The target is a DUF7678 domain-containing protein from Bacillota. The site combines strands rich in charged side chains with neighbouring loops that carry both aromatic and charged residues.

Target sequence: MWTKGSIEIDGVEVVFEMKHFEQPSAFGINQGRISKLTLWIDGKEVLNYDRGWDIRPTSSVVHHALQKLLKRYN

Starting binder, a 92-residue minibinder: DEELEEMTEQELEELIEDLEEALQRGRPVRHLRYRNGSFYLVNDNRAALIARATARRVNGRTIVEIRITFRGRTRTYTFVQVGRSYWVIRIQ

The predicted pose of the binder on its target:
Amino acid sequence: MWTKGSIEIDGVEVVFEMKHFEQPSAFGINQGRISKLTLWIDGKEVLNYDRGWDIRPTSSVVHHALQKLLKRYN
Amino acid sequence: DEELEEMTEQELEELIEDLEEALQRGRPVRHLRYRNGSFYLVNDNRAALIARATARRVNGRTIVEIRITFRGRTRTYTFVQVGRSYWVIRIQ
Repeated sequence: MWTKGSIEIDGVEVVFEMKHFEQPSAFGINQGRISKLTLWIDGKEVLNYDRGWDIRPTSSVVHHALQKLLKRYN
Repeated sequence: DEELEEMTEQELEELIEDLEEALQRGRPVRHLRYRNGSFYLVNDNRAALIARATARRVNGRTIVEIRITFRGRTRTYTFVQVGRSYWVIRIQ
């Protein structure tokens, strides 16, 4: 299942796309339900997970966005 | 420390969808490894056996073929290795 949207962290818009399932997997983030996740800020890719980390979060805004999405969808 | 496990039906279905999309869009499939005659999906947490594989050299490039049976249907997937990545070039 694909879910797209945006969230706001401290006035910064973070756009996301994710693929997630009803069942967790060892290939999901933290062995959860999200198998693919991409985040953008101002059109720049700031996080990418694709059954393994490609671009890890490096700023507090991106970490916070990730934590909110994990809480809701993982 | 890490044990090899077979893929779940959900994981295999997602992989098959990725292979089909990768062929269509001309992009590599990440986290694939060829080792000891087999093809694996590998990340920090797990290595899962996909299938037995055959590998051959063609014009200085490594070509890998696997057969995947899913829901009673068997298809052959052909990859070319470019660097450390695998690109799907044919599904039959």

All structures and outcomes here come from computer prediction, so real binding may differ.

At the start, the binder's first helix faces target K19, F21, K36 and R51, its strands lie against target F27, and its loops reach target D50, D54 and R56. Each variant is compared with the parent sequence, the best design up to that point. Substitutions always refer to the binder.

Might the R30->K, L41->Q variant be expected to bind the target more poorly?

Result: No; it should bind far better, and it becomes the parent sequence. On a binder strand, L41 only leans against target F27. Glutamine keeps that contact and also hydrogen bonds to target R51, which a leucine side chain cannot do. In a binder loop, K30 still touches target D54 but loses the arginine's salt bridge. Q41 is the likelier source of the gain, though the pair is tested together.

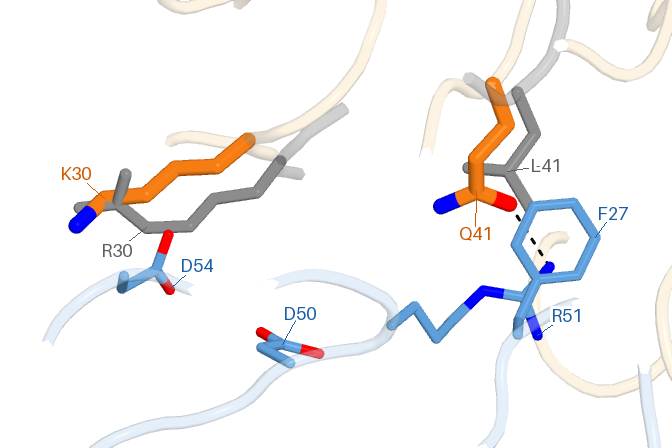
R30->K and L41->Q near target F27, D50, R51 and D54, with old side chains gray, new ones orange and target residues blue. Only one of the repeated predictions is pictured each time, with dashes for its possible hydrogen bonds; only those that persist from model to model count as bonds in the text.

Is the E14->Q, A48->L variant going to bind the target worse, by prediction?

Result: Yes, far worse. From the binder's helix, E14 forms salt bridges with target K19 and R51 and a hydrogen bond with target S35. Neutral glutamine loses these and rests against target F21 and F27. On its strand, L48 adds target A26 to alanine's contact with target F27. The missing charge is a plausible cause.

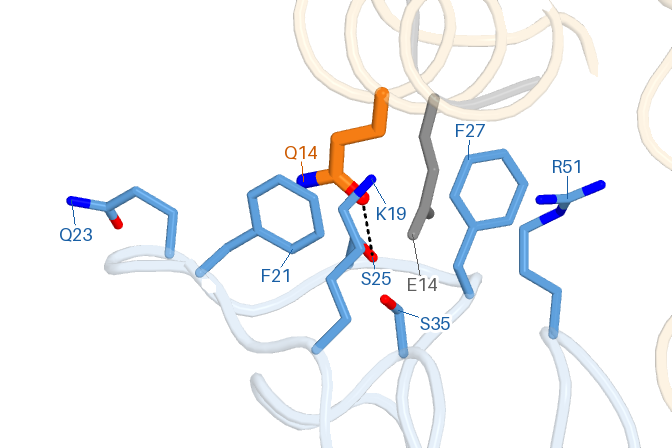
E14->Q among target K19, F21, F27, S35 and R51.

Is the Q41->L, N43->V variant predicted to bind the target more strongly?

Result: No, it appears to bind more weakly. Leucine gives up the hydrogen bond to target R51. Along the same binder strand, N43 hydrogen bonds to target Y49 and the backbone of target A26, whereas valine offers only nonpolar contact with target F27 and R51. This patch seems to reward polar groups, despite its aromatic ring.

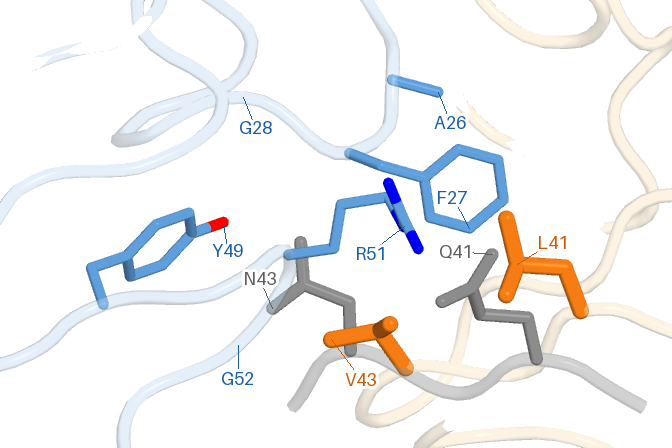
Q41->L and N43->V beside target A26, F27, Y49 and R51.

Would Q10->R with A48->V be a predicted step backward for this binder?

Result: Yes, modelled binding worsens sharply. In the helix, Q10 lies against target F21, while arginine turns to target Q23 and the backbone of target P24. V48 touches target F27 just as alanine does. Binder E14 also loses its salt bridge to target K19, so the cost may lie in disturbing the helix's fit.

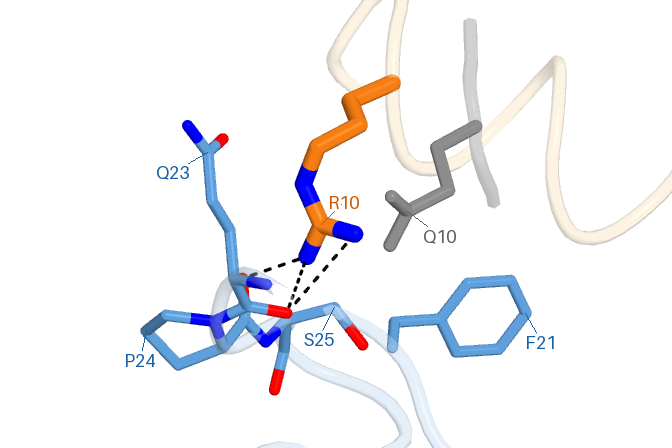
Q10->R near target F21, Q23, P24 and S25.

Might the E17->R, Q41->F variant be expected to bind the target more poorly?

Result: Yes, poorer binding is expected. Reversing the charge at helix position 17 removes a salt bridge to target K19. F41 loses glutamine's hold on target F27 and R51. Neither new side chain finds a lasting partner, and the binder settles in a different position.

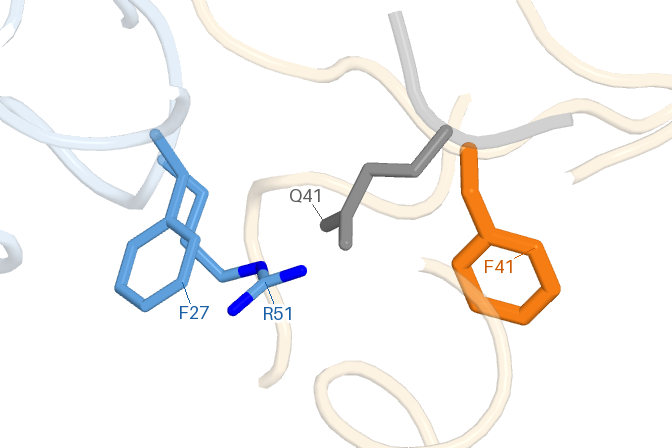
Q41->F with target F27 and R51.

Is the E11->Q, H31->N, L32->F variant going to bind the target worse in the model?

Result: No, better, and it becomes the parent sequence. In the helix, Q11 lies against target A26 and F27, without the hydrogen bonds made at this position before. In the loop, N31 trades histidine's hydrogen bond to target D54 for one to the backbone of target D50, keeping the bond to target G52. A small amide may fit this stretch of backbone well. Strand position 32 makes no lasting contact before or after, and no single substitution can take the credit.

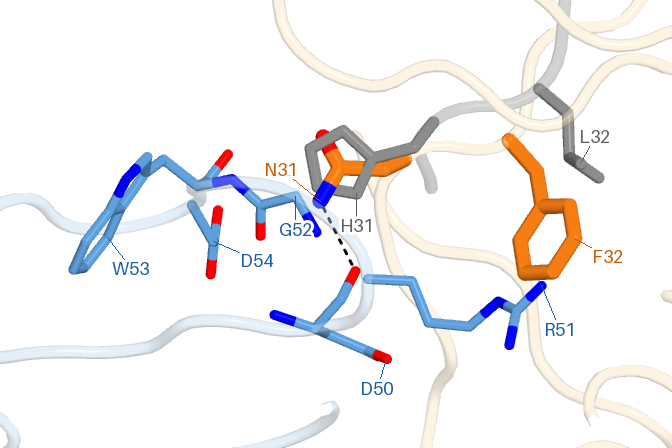
H31->N and L32->F beside the target segment from D50 to D54.

Is the K30->R, W87->Y variant predicted to bind the target more strongly?

Result: No, it appears to bind more weakly. In this parent sequence, K30 forms a salt bridge with target D54 and a backbone hydrogen bond with target D50. Arginine keeps both, though it nestles less closely. Strand position 87 stays off the interface. Elsewhere, binder R25 loses target W2 and E17, but the contacts do not show which substitution is responsible.

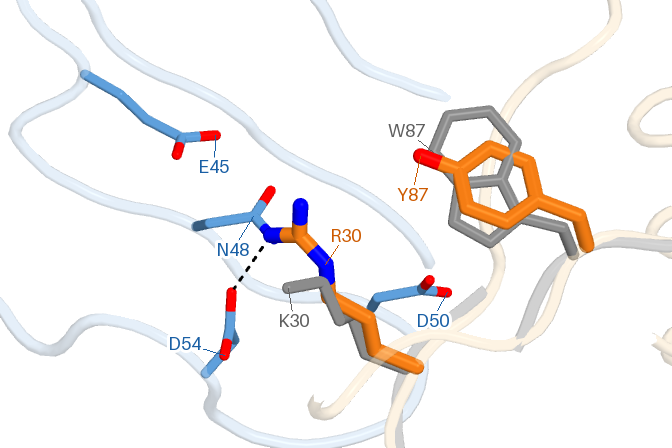
K30->R and W87->Y, shown with target E45, N48, D50 and D54.

Would K30->R with S38->G be a step backward in predicted binding?

Result: Yes, a large one, even though R30 adds a salt bridge to target E45. Position 38 has no lasting target contact as either residue, yet binder N43, on the same strand, loses its links to target F27, Y49 and R51. Glycine may loosen that strand.

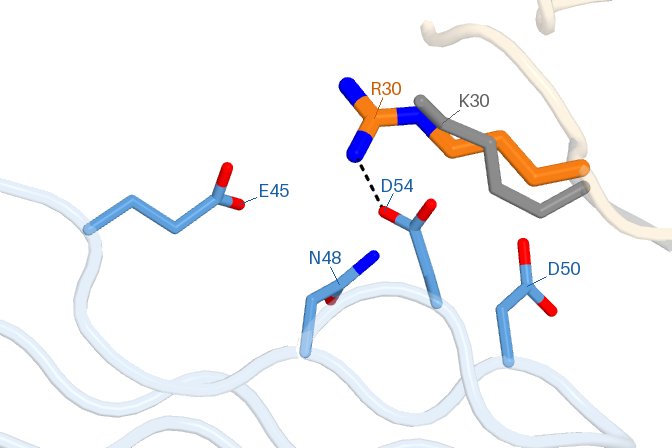
K30->R near target E45, N48, D50 and D54.

Might the K30->R, R46->W variant be expected to bind the target more poorly?

Result: No; it should bind better, and it becomes the parent sequence. R30 now bridges target E45 and D54, while its backbone hydrogen bonds to target D50 and R51. Arginine's broad charged tip suits such an acidic cluster. Strand residue R46 only grazes target A26 and Q31, and tryptophan makes no lasting contact. Since K30->R also appears in variants that fare worse, the accompanying substitution evidently matters, although the contacts do not reveal what W46 contributes.

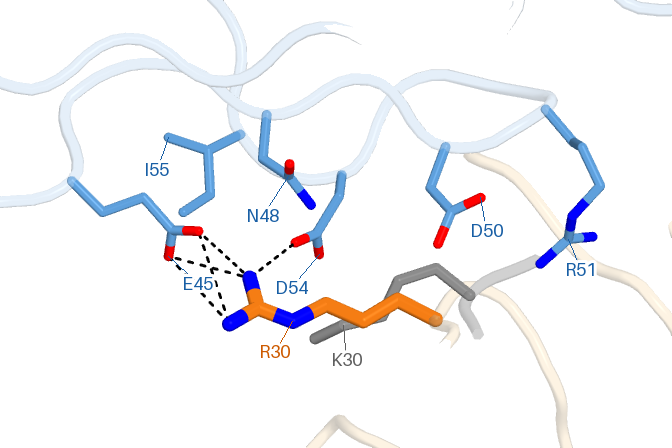
K30->R with target E45, D50, R51 and D54.

Is the Q10->L, Q11->F, L15->W variant going to bind the target worse, as computed?

Result: Yes, far worse. In the parent sequence, these helix residues cover target A26, F27 and R51. With larger or greasier side chains there, the model cannot place the binder reliably, so new contacts cannot be read. Crowding is one possible reason.

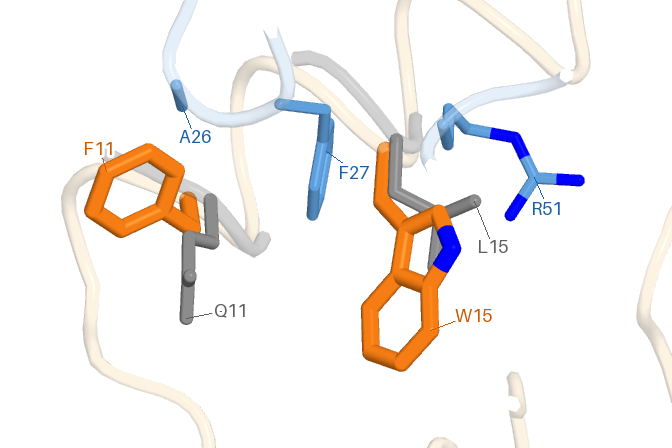
Q11->F and L15->W laid onto the parent's pose, near target A26, F27 and R51.

Is the L15->W, E17->F variant predicted to bind the target more strongly?

Result: No, it appears to bind much more weakly. L15 sits against target R51, whereas tryptophan only brushes that residue and target F27. Binder R30 also loses its backbone hydrogen bond to target R51. Position 17 has no lasting contact here in either form, which suggests the bulky ring at 15 fits badly.

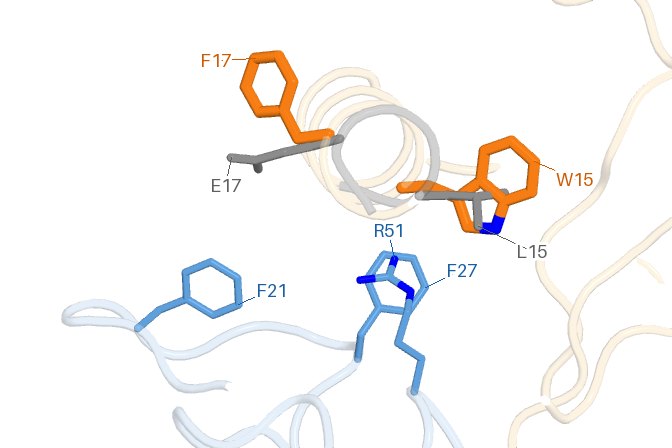
L15->W and E17->F, shown with target F21, F27 and R51.

Would L15->F with N31->R set this binder back in the prediction?

Result: Yes, expected binding worsens greatly, and no dependable arrangement emerges. The variant replaces both the leucine against target R51 and the asparagine bonded to the backbone of target D50 and G52. A ring may be too large for the first spot, and a long, positive side chain may be ill suited to the second.

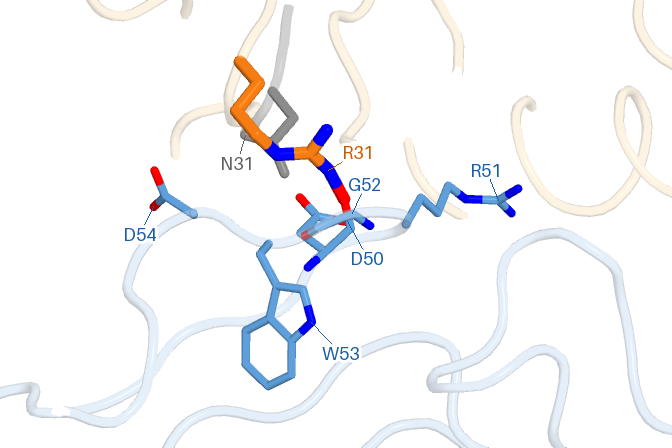
N31->R beside target D50, R51, G52 and D54.

Might the Q41->R, R84->V variant be expected to bind the target more poorly?

Result: Yes, much poorer binding is expected, with the binder's placement left uncertain. Arginine at 41 would put a positive charge beside target R51, where glutamine makes a hydrogen bond. Valine at loop position 84 cannot form the salt bridges that R84 makes with target E45 and D54.

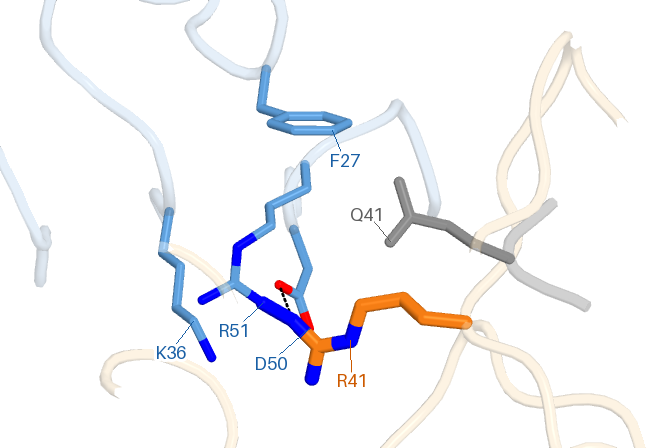
Q41->R near target F27, K36, D50 and R51.

Is the R25->I, R30->D, N31->D variant going to bind the target worse, according to the model?

Result: Yes, far worse, and no convincing complex forms. Helix residue R25 only skims target W2, so it has little contact to lose. The aspartates, however, replace loop residues that hold the target's acidic patch, and they would probably be repelled by target E45, D50 and D54.

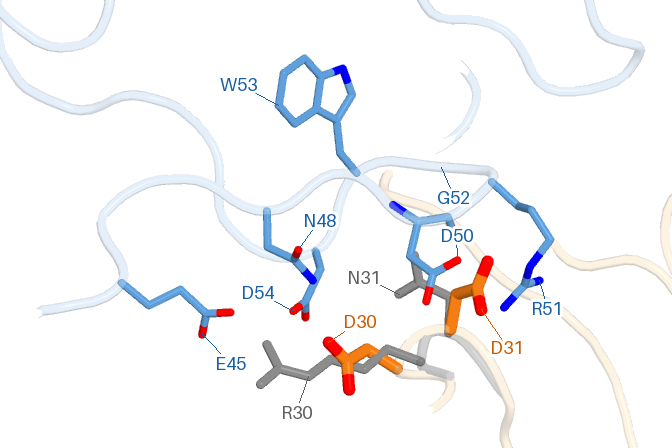
R30->D and N31->D laid onto the parent's pose, facing target E45, D50, G52 and D54.

Is the E14->S, L15->K, R84->L variant predicted to bind the target more strongly?

Result: No, it appears to bind far more weakly, and its position is unresolved. In the parent sequence, E14 touches target F21 and F27 and hydrogen bonds to target S25 and A26. Serine is probably too short to span these. K15 would bring like charge to target R51, and L84 cannot pair with target E45 or D54.

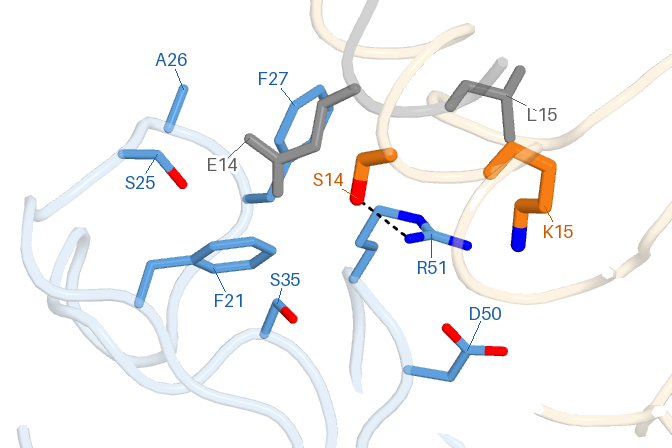
E14->S and L15->K near target F21, S25, A26, F27 and R51.

Would R30->F with Q41->V be a predicted step backward?

Result: Yes, computed binding falls steeply, and the model finds no trustworthy fit. Phenylalanine cannot replace the salt bridges to target E45 and D54, and valine cannot hydrogen bond to target R51. Both would leave charged target groups facing nonpolar surface.

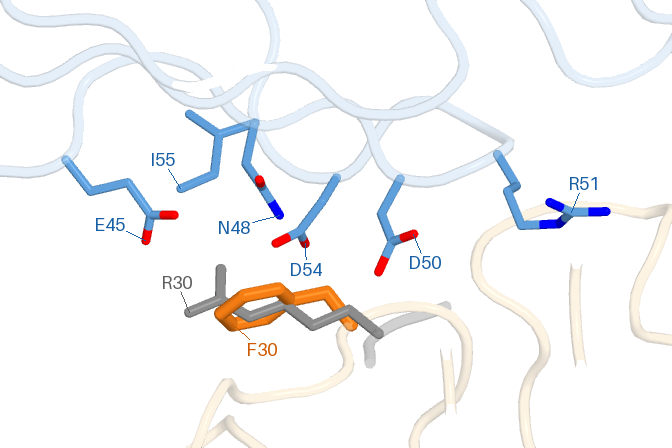
R30->F among target E45, D50, R51 and D54.

Might the E21->S, P28->F variant be expected to bind the target more poorly?

Result: Yes, far poorer binding is expected, again without a reliable placement. Helix residue E21 hydrogen bonds to target W2 and forms a salt bridge with target K19, a role for which serine lacks the charge and reach. P28 makes only glancing contact with target D50, but its rigidity may shape the loop carrying binder R30 and N31.

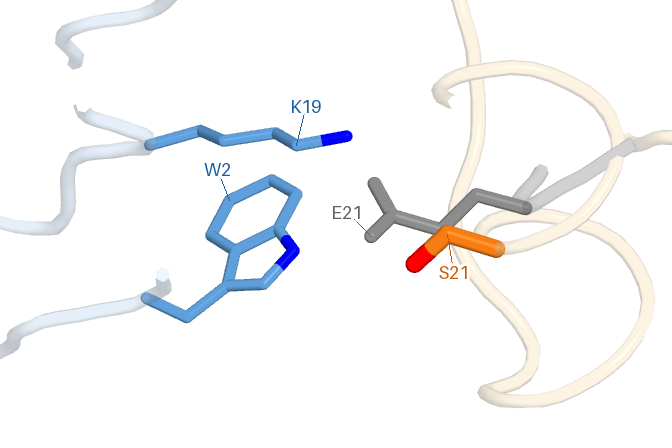
E21->S with target W2 and K19.

The best design overall is the K30->R, R46->W variant, predicted to bind far better than the start, with a confidently modelled interface. It carries E11->Q, H31->N, L32->F, L41->Q and R46->W, with position 30 back at its original arginine.

Final binder: DEELEEMTEQQLEELIEDLEEALQRGRPVRNFRYRNGSFYQVNDNWAALIARATARRVNGRTIVEIRITFRGRTRTYTFVQVGRSYWVIRIQ

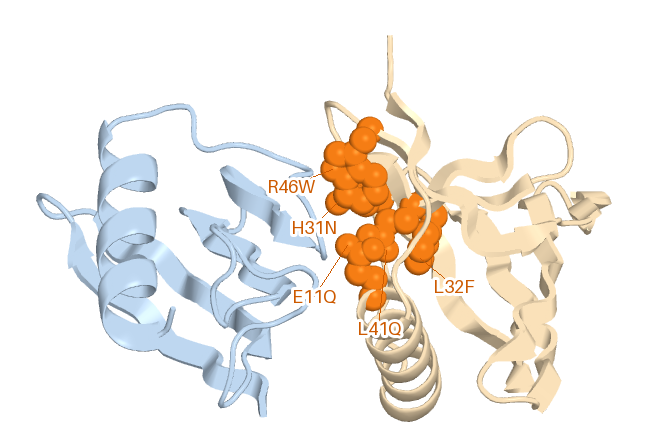
The whole final complex, with the target pale blue, the binder pale orange and side chains that differ from the start as orange spheres.

What does this target want? With the caveat that substitutions were always tested in groups, the predictions favor matching its charges patch by patch. Acidic binder residues D18 and E21 face the target's basic side, formed by K19, K36 and R51, while binder D44 pairs with target R56. Basic binder residues R30 and R84 hold target E45 and D54, and binder R27 meets target W2 and E17.

Around target A26, F27 and R51, the predictions favor medium-sized side chains, mostly able to hydrogen bond: glutamine at binder positions 10, 11 and 41, glutamate at 14 and leucine at 15, with F32 also resting against target R51. Asparagine at binder position 31 suits the backbone of target D50 and G52.

They disfavor aromatic bulk at binder position 15, nonpolar or positive residues at 41, acids at 30 and 31, and loss of charge at 14, 21 or 84. Residues with little target contact, such as binder P28 and S38, also deserve care, since they may support the ones that carry the interface.